# An antibody Fv against a HEAT repeat protein

## The starting interface

The starting design is an antibody Fv set against a largely helical surface of a HEAT repeat domain-containing protein from Pseudomonadota.

Target: MKQMNTTIDEFFKLAAHAEFIAENAMDQPLEPALEVVLSFVQSHLDQRFEFATAFLDVLRDPEKGPPELVEYCMHELKWPEVREAIQAWLDSERSERVRHVLRKQLLAFDENWYDANFYDRFKP

Starting design: VH: QVQLVQSGAEVKKPGASVKVSCKASGYYFIYRDINWVRQAPGQGLEWMGDIDPSDGDTQYDKKFQGRVTMTRDTSISTAYMELSRLRSDDTAVYYCAREGRFSVLYPSKVVWGQGTTVTVSS VL: DIQMTQSPSFLSASVGDRVTITCRASQGIYNYLAWYQQKPEKAPKRLIYAADKLQSGVPSRFSGSGSGTEFTLTISSLQPEDFATYYCQQGGDLTLTFGQGTKLEIK

Backbone model:
């Protein structure tokens, strides 16, 4: 009975692979897995709204993908709806530990993001 | 497969410092926090602080503020905890643990090191 | 820092008993609380996250409840392997403080 969005299903498969790399696979660099997700999203921009929701689902459920995925993709894409949703969550969030993580996510939207230095795509 | 391997036991005199190492393997070190927790003989668990290995950002329990320094060397996937001005009541087993950034709220797996015994005696 | 107080500090019970362990936080922490089990000479094991959510692989006889400042861990029917020390850990601020522990012993 359930209808699946095959593009969003593929997004989550790629995101879960990135999470596996981040958590378990010391012999594989993370950035290529993040780049695969970014390229996939960029080739299906007609589903931007669905991807924006999917990126937020990754942040709310770390087992769906690494937080670095959202940072990497949003540094390139800078989607204001994702920034605004993270900000709204930060504004209502009461745990200082969760707020700390969300503040780090928001930094990825800035051109001067420090962690960009870890990624070949964003190196000066 | 995911492992945290700590340096060996230490015996120190009051007033000295100790630096415990925690080498991570089986995952990408910079992507997950390292927590430091100690347990004195017959006592409970005591959270000391944590470090984000990507940028070196730290949080310390106020009890240890001013005496503890947590650092890391990303080139060898190793975290360090240094405790200065040691007292006899710092005698404990010191653990490192890898934990997810959303900690207590999410099902992230916690991986513990084997522990490092630090004994402080005259 | 948020302080966590557990009660009781010691608990003696028989196999098959229902046991309850409580933690009180010095200020409201919503559901930002985890429960750990530690056996002698072993690393702690997380049982419960987000106050009431069971970690994967943990038996269903364990449950957590509570909100704000008061939280409970319940073991519905105590088994021999459940004799251990139990800790709560809060995540309501930047620190991750533990309660002082509850040692559960066989009667």
């Amino acid at each position: 009975m359930k209808q699946m969005n095959t593009t969003i299903d593929e997004f989550f498969k790629l995101a879960a692979h990135a999470e596996f790399i981040a958590e378990n696979a010391m012999d594989q660099p993370l950035e290529p897995a993040l780049e695969v997700v970014l390229s996939f999203v960029q080739s299906h921009l007609d589903q931007r709204f669905e991807f924006a929701t999917a990126f937020l689902d990754v942040l709310r459920d770390p087992e769906k993908g690494p937080p670095e995925l959202v940072e990497y993709c949003m540094h390139e894409l800078k989607w204001p709806e994702v920034r605004e949703a993270i900000q709204a969550w930060l504004d209502s969030e009461r745990s200082e530990r969760v707020r700390h993580v969300l503040r780090k996510q928001l930094l990825a939207f800035d051109e001067n993001w420090y962690d960009a230095n870890f990624y070949d795509r964003f190196k000066p | 497969q995911v492992q945290l391997v700590q340096s060996g036991a230490e015996v120190k005199k009051p007033g000295a410092s100790v630096k415990v190492s925690c080498k991570a393997s089986g995952y990408y070190f910079i992507y997950r926090d390292i927590n430091w927790v100690r347990q004195a003989p017959g006592q409970g668990l005591e959270w000391m602080g944590d470090i984000d290995p990507s940028d070196g950002d730290t949080q310390y329990d106020k009890k240890f503020q001013g005496r503890v320094t947590m650092t890391r060397d990303t080139s060898i996937s190793t975290a360090y905890m240094e405790l200065s001005r040691l007292r006899s009541d710092d005698t404990a087993v010191y653990y490192c643990a890898r934990e997810g950034r959303f900690s207590v709220l999410y099902p992230s797996k916690v991986v513990w090191g084997q522990g490092t015994t630090v004994t402080v005696s005259s | 820092d948020i302080q966590m107080t557990q009660s009781p500090s010691f608990l003696s019970a028989s196999v098959g008993d229902r046991v309850t362990i409580t933690c009180r936080a010095s200020q409201g922490i919503y559901n930002y609380l985890a429960w750990y089990q530690q056996k002698p000479e072993k690393a702690p094991k997380r049982l419960i996250y987000a106050a009431d959510k069971l970690q994967s692989g943990v038996p269903s006889r364990f449950s957590g409840s509570g909100s704000g400042t008061e939280f409970t861990l319940t073991i519905s029917s105590l088994q021999p392997e459940d004799f251990a020390t139990y800790y709560c850990q809060q995540g309501g601020d930047l620190t991750l403080t533990f309660g002082q522990g509850t040692k559960l012993e066989i009667k």

All structures and binding changes described here are computed predictions, not experimental observations. Binder residues are labelled VH or VL, and unlabelled residues belong to the target. Numbering is sequential along each chain rather than by an antibody scheme.

VH supplies the charge pairs. VH R32, VH R98 and VH R101 face an acidic patch of E19, E23 and E68, while the CDR-H2 aspartates pair with R97 and K104. VH Y28 lies along the loop from A25 to P29, and VH F102 rests on V98 and V101. VL covers the stretch from E93 to H100.

## CDR-H1 and CDR-H3 side chains

The first step, VH Y28S, removes a tyrosine that lies against A25, M26, Q28 and P29 and hydrogen-bonds to the Q28 backbone. The mutant scores level with the starting design, which remains the baseline. Serine only grazes Q28 and P29, so the ring appears to add little in this arrangement of the loop.

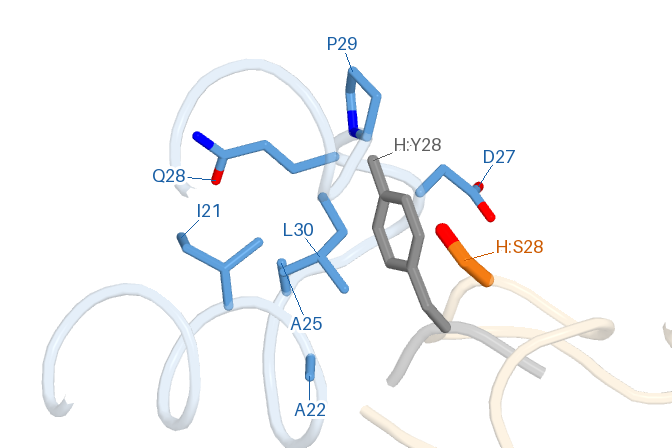
VH Y28S beside A25, Q28 and P29, with the old side chain in gray, the new one in orange and target residues in blue. The close-ups each come from a single predicted structure, whose polar contacts are dashed; the text follows the consensus of the predictions, so the two can differ.

VH R101S replaces an arginine that forms a salt bridge with E68. The modelled interaction is essentially unchanged, and the baseline stands. Serine sits against P67 instead. The bridge may be dispensable because VH R32 also pairs with E68.

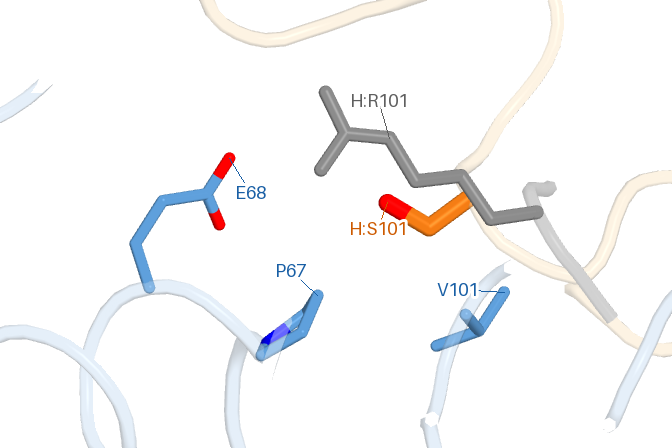
VH R101S with P67, E68 and V101.

VH P107S changes a CDR-H3 proline resting on E63. It scores about the same as the baseline and is not kept. Serine preserves the contact and adds a hydrogen bond to E63, which may do little more than replace a bond to water.

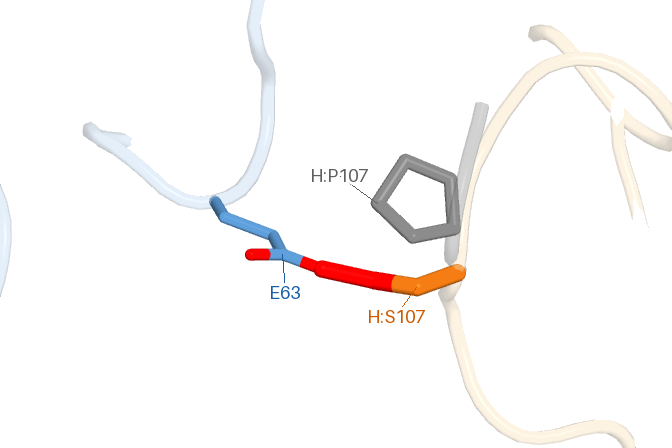
VH P107S next to E63.

## CDR-L3 and the acidic surface

VL L94S shortens a leucine that touches E96 and H100 and hydrogen-bonds to R97 through its backbone. The modelled interaction holds steady, and leucine stays. The backbone bond survives the loss of the side-chain contacts, suggesting that the main chain matters more here. Around K104, VH S54 gains a hydrogen bond, VH D57 loses its salt bridge, and the like charge of VH R101 moves close.

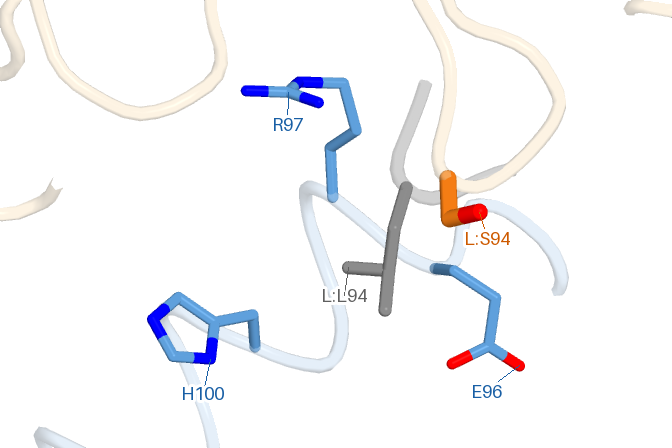
VL L94S with E96, R97 and H100.

VL G92N adds a side chain where glycine only brushes R94, S95 and E96. This design scores above the baseline and takes its place. Asparagine lies against S95, with a backbone hydrogen bond to that residue and main-chain bonds to the backbones of E96 and R97. The mutation probably settles CDR-L3 in a shape that matches this target segment.

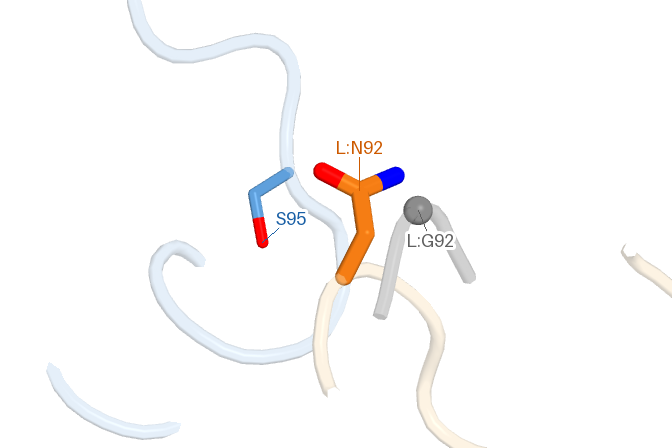
VL G92N beside S95.

VH Y31R puts a positive charge in place of a tyrosine that now contacts L30, E68 and Y119. The modelled interaction gets weaker, so the mutation is dropped. Arginine forms a salt bridge with E68 and a hydrogen bond with Y119 but leaves L30. VH R101 trades its E68 bridge for contact with V101, and VH Y106 loses a hydrogen bond to E19. The new charge pair seems merely to displace an existing one, at the cost of aromatic packing.

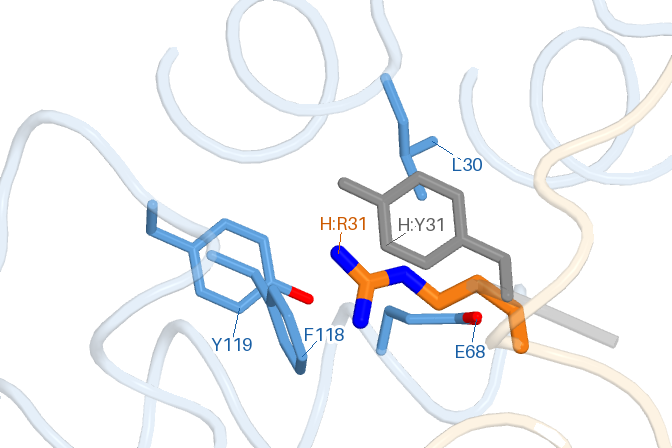
VH Y31R among L30, E68, F118 and Y119.

VL N92I exchanges the asparagine bonded to S95, E96 and R97 for a branched hydrophobic residue. It scores below the baseline, and asparagine is retained. Isoleucine still touches S95 and bonds to the E96 backbone, but the bonds to S95 and R97 disappear. VH D57 also releases H100 and K104, and VH R101 shifts from E68 toward P62, G65 and P67. Branching close to the backbone may disfavor the loop shape that asparagine allows.

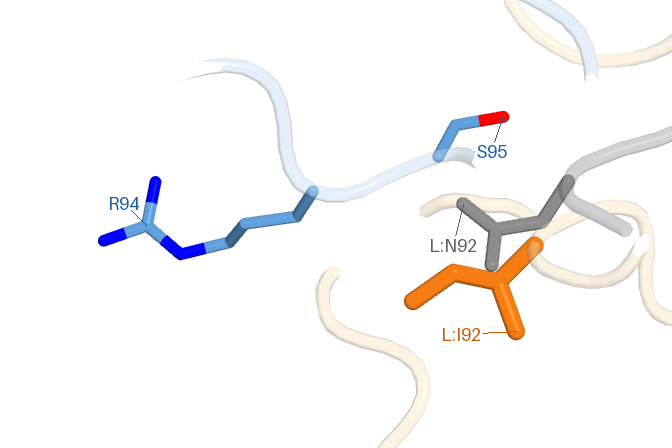
VL N92I with R94 and S95.

VL Y49R alters a framework tyrosine that hydrogen-bonds to E63. The result is on a par with the baseline, which keeps its tyrosine. Arginine makes a salt bridge with the same glutamate, apparently an even exchange of polar contacts.

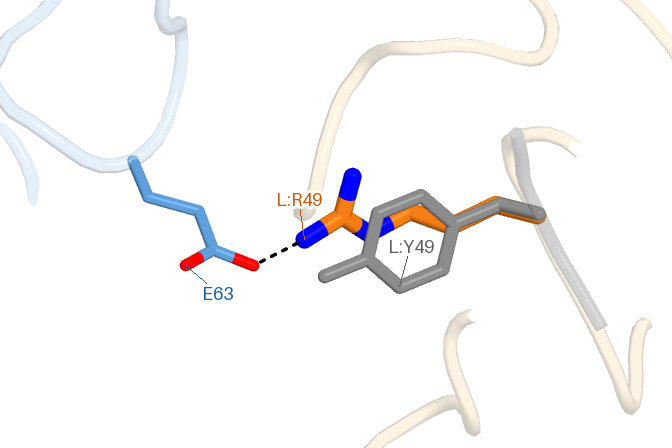
VL Y49R facing E63.

## The VH loops across the acidic and basic patches

VH I30L swaps an isoleucine in contact with F118 for its isomer. The modelled interaction weakens, and the step is discarded. Leucine still meets F118, while VH Y106 loses its hydrogen bond to E19. The local contacts do not explain the decline, though a difference in fit is possible.

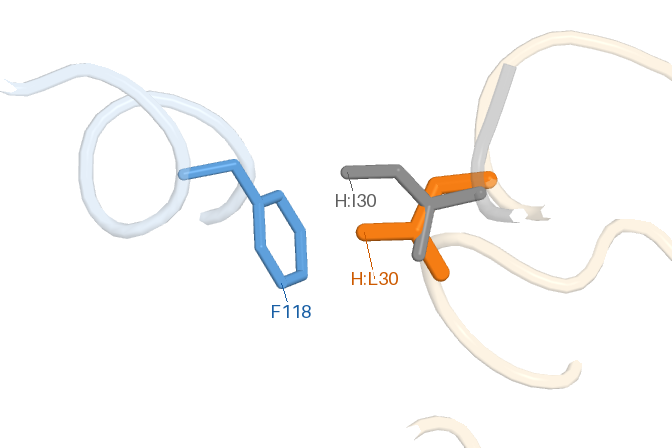
VH I30L against F118.

VH S108G removes a CDR-H3 side chain that touches and hydrogen-bonds to E23. The modelled interaction gets stronger, and the mutation joins VL G92N in the baseline. Glycine hardly reaches E23, but VH Y106 leaves P67 and hydrogen-bonds to that glutamate. Added room or flexibility probably lets the tyrosine take a more favorable position.

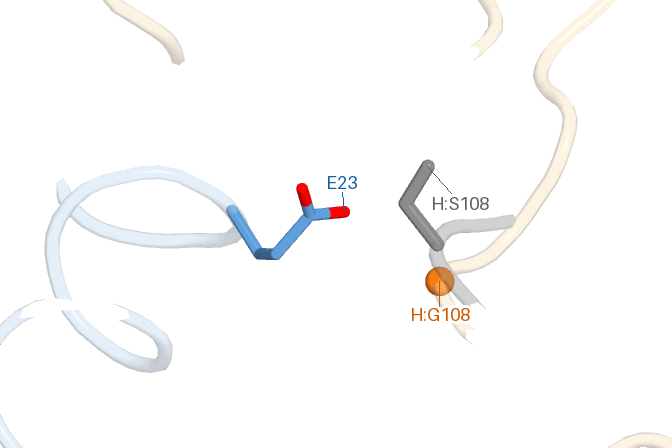
VH S108G near E23.

VH D52E lengthens an acidic side chain paired with K104. It scores close to the baseline and is not carried forward. Glutamate keeps the salt bridge and adds a hydrogen bond to H100, while VH R101 gains a bridge to E71. The cost of ordering a longer side chain may offset these additions.

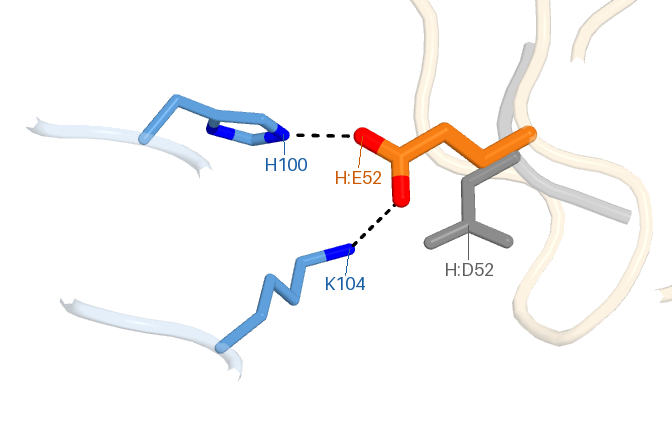
VH D52E with H100 and K104.

VH D33N neutralizes a CDR-H1 aspartate that has no consistent contact with the target. The mutant scores above the baseline and becomes the new one. Asparagine only skims R97, and the larger changes occur elsewhere. VH Y28 gives up packing against Q28 to contact A22 and hydrogen-bond to the backbones of A22 and L30, while VH R101 loses its E68 bridge. The benefit is likely indirect, perhaps because removing the charge lets CDR-H1 reseat.

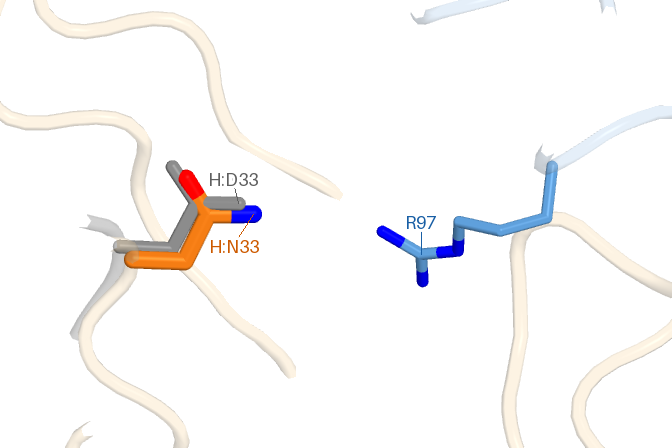
VH D33N near R97.

VH Y27V places a smaller residue where tyrosine leans on E23. The design scores below the baseline, so tyrosine remains. Valine makes only a glancing contact with M26, and neighboring VH Y28 loses its hold on A22 and M26. VH R98 gains a bond to the A22 backbone, and VH R101 regains E68 but approaches the like-charged K104. The ring of VH Y27 may help position its neighbor as well as cover E23.

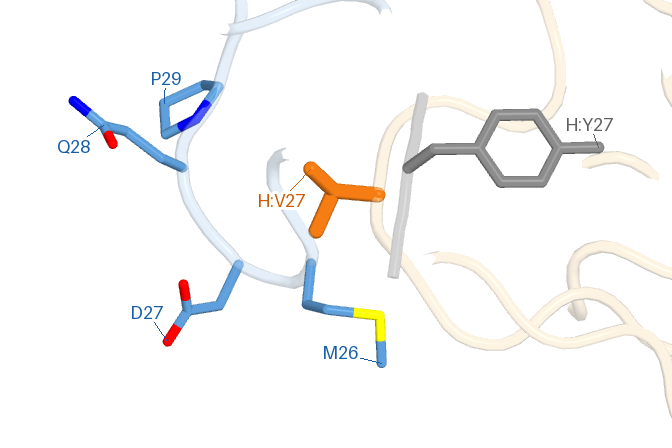
VH Y27V with M26, D27, Q28 and P29, the earlier binder overlaid on the new pose.

VH Y28T replaces a tyrosine that now contacts I21, A22, M26, P29 and L30 and bonds to the backbones of A22, Q28 and L30. The modelled interaction becomes weaker, and the baseline is kept. Threonine scarcely reaches Q28 and L30. VH Y27 and VH R32 also lose packing against E23, and VL D93 loses its backbone bond to R97. Serine is tolerated here in the starting design, so the tyrosine may matter more once reseated, although the two substitutes also differ in shape.

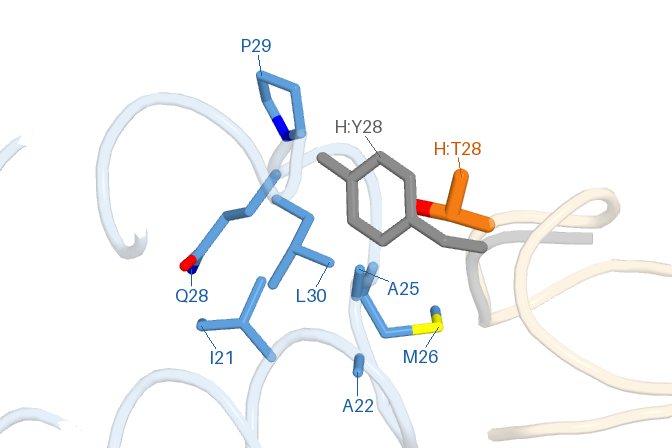
VH Y28T with I21, A22, M26, Q28, P29 and L30.

VH S103E introduces a negative charge where serine sits against R97. It scores far below the baseline and is rejected. Glutamate keeps the contact and forms a salt bridge with R97, but the backbone bond from VL D93 to that arginine is lost. R97 already pairs with VH D50, so another carboxylate may bring crowding, repulsion and a desolvation cost that outweigh the bridge.

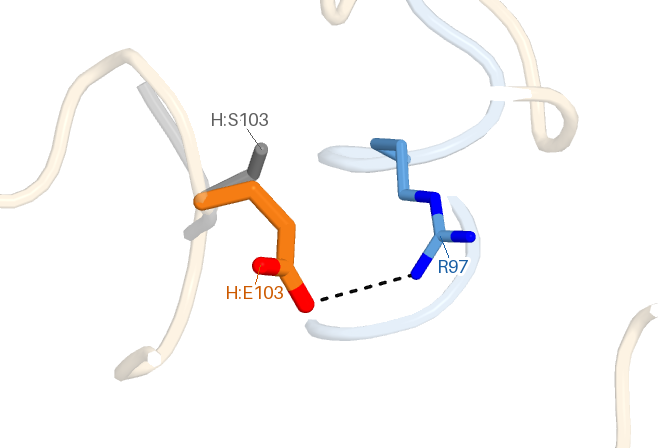
VH S103E beside R97.

## The complete interface

The best design combines VH D33N/S108G with VL G92N. It scores far above the starting design, and its interface is predicted with confidence.

Final design: VH: QVQLVQSGAEVKKPGASVKVSCKASGYYFIYRNINWVRQAPGQGLEWMGDIDPSDGDTQYDKKFQGRVTMTRDTSISTAYMELSRLRSDDTAVYYCAREGRFSVLYPGKVVWGQGTTVTVSS VL: DIQMTQSPSFLSASVGDRVTITCRASQGIYNYLAWYQQKPEKAPKRLIYAADKLQSGVPSRFSGSGSGTEFTLTISSLQPEDFATYYCQQGNDLTLTFGQGTKLEIK

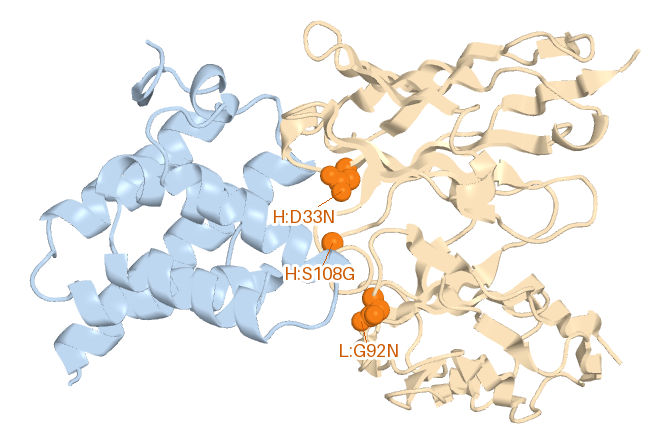
The final complex, with the target in pale blue, the binder in pale orange and the mutated side chains as orange spheres.

The predictions favor a binder that matches both charged patches. VH R32 and VH R98 meet the glutamates, VH D50 meets R97, and VH D52, VH D55 and VH D57 surround K104, while VH F102 covers P62, V98 and V101. Most of these positions are never varied, so their importance is inferred from the structure.

In CDR-H1, the predictions favor tyrosines at VH 27, 28 and 31, isoleucine at VH 30 and neutral asparagine at VH 33. They also favor residues that seem to help the loops seat: asparagine at VL 92 along S95 to R97, and glycine at VH 108 beside E23. VH 52, 101 and 107 and VL 49 and 94 tolerate the substitutions tried.

The changes to avoid are shrinking the seated CDR-H1 tyrosines, leucine at VH 30, isoleucine at VL 92, and extra charges directed at target residues that already have partners, as with arginine at VH 31 and especially glutamate at VH 103.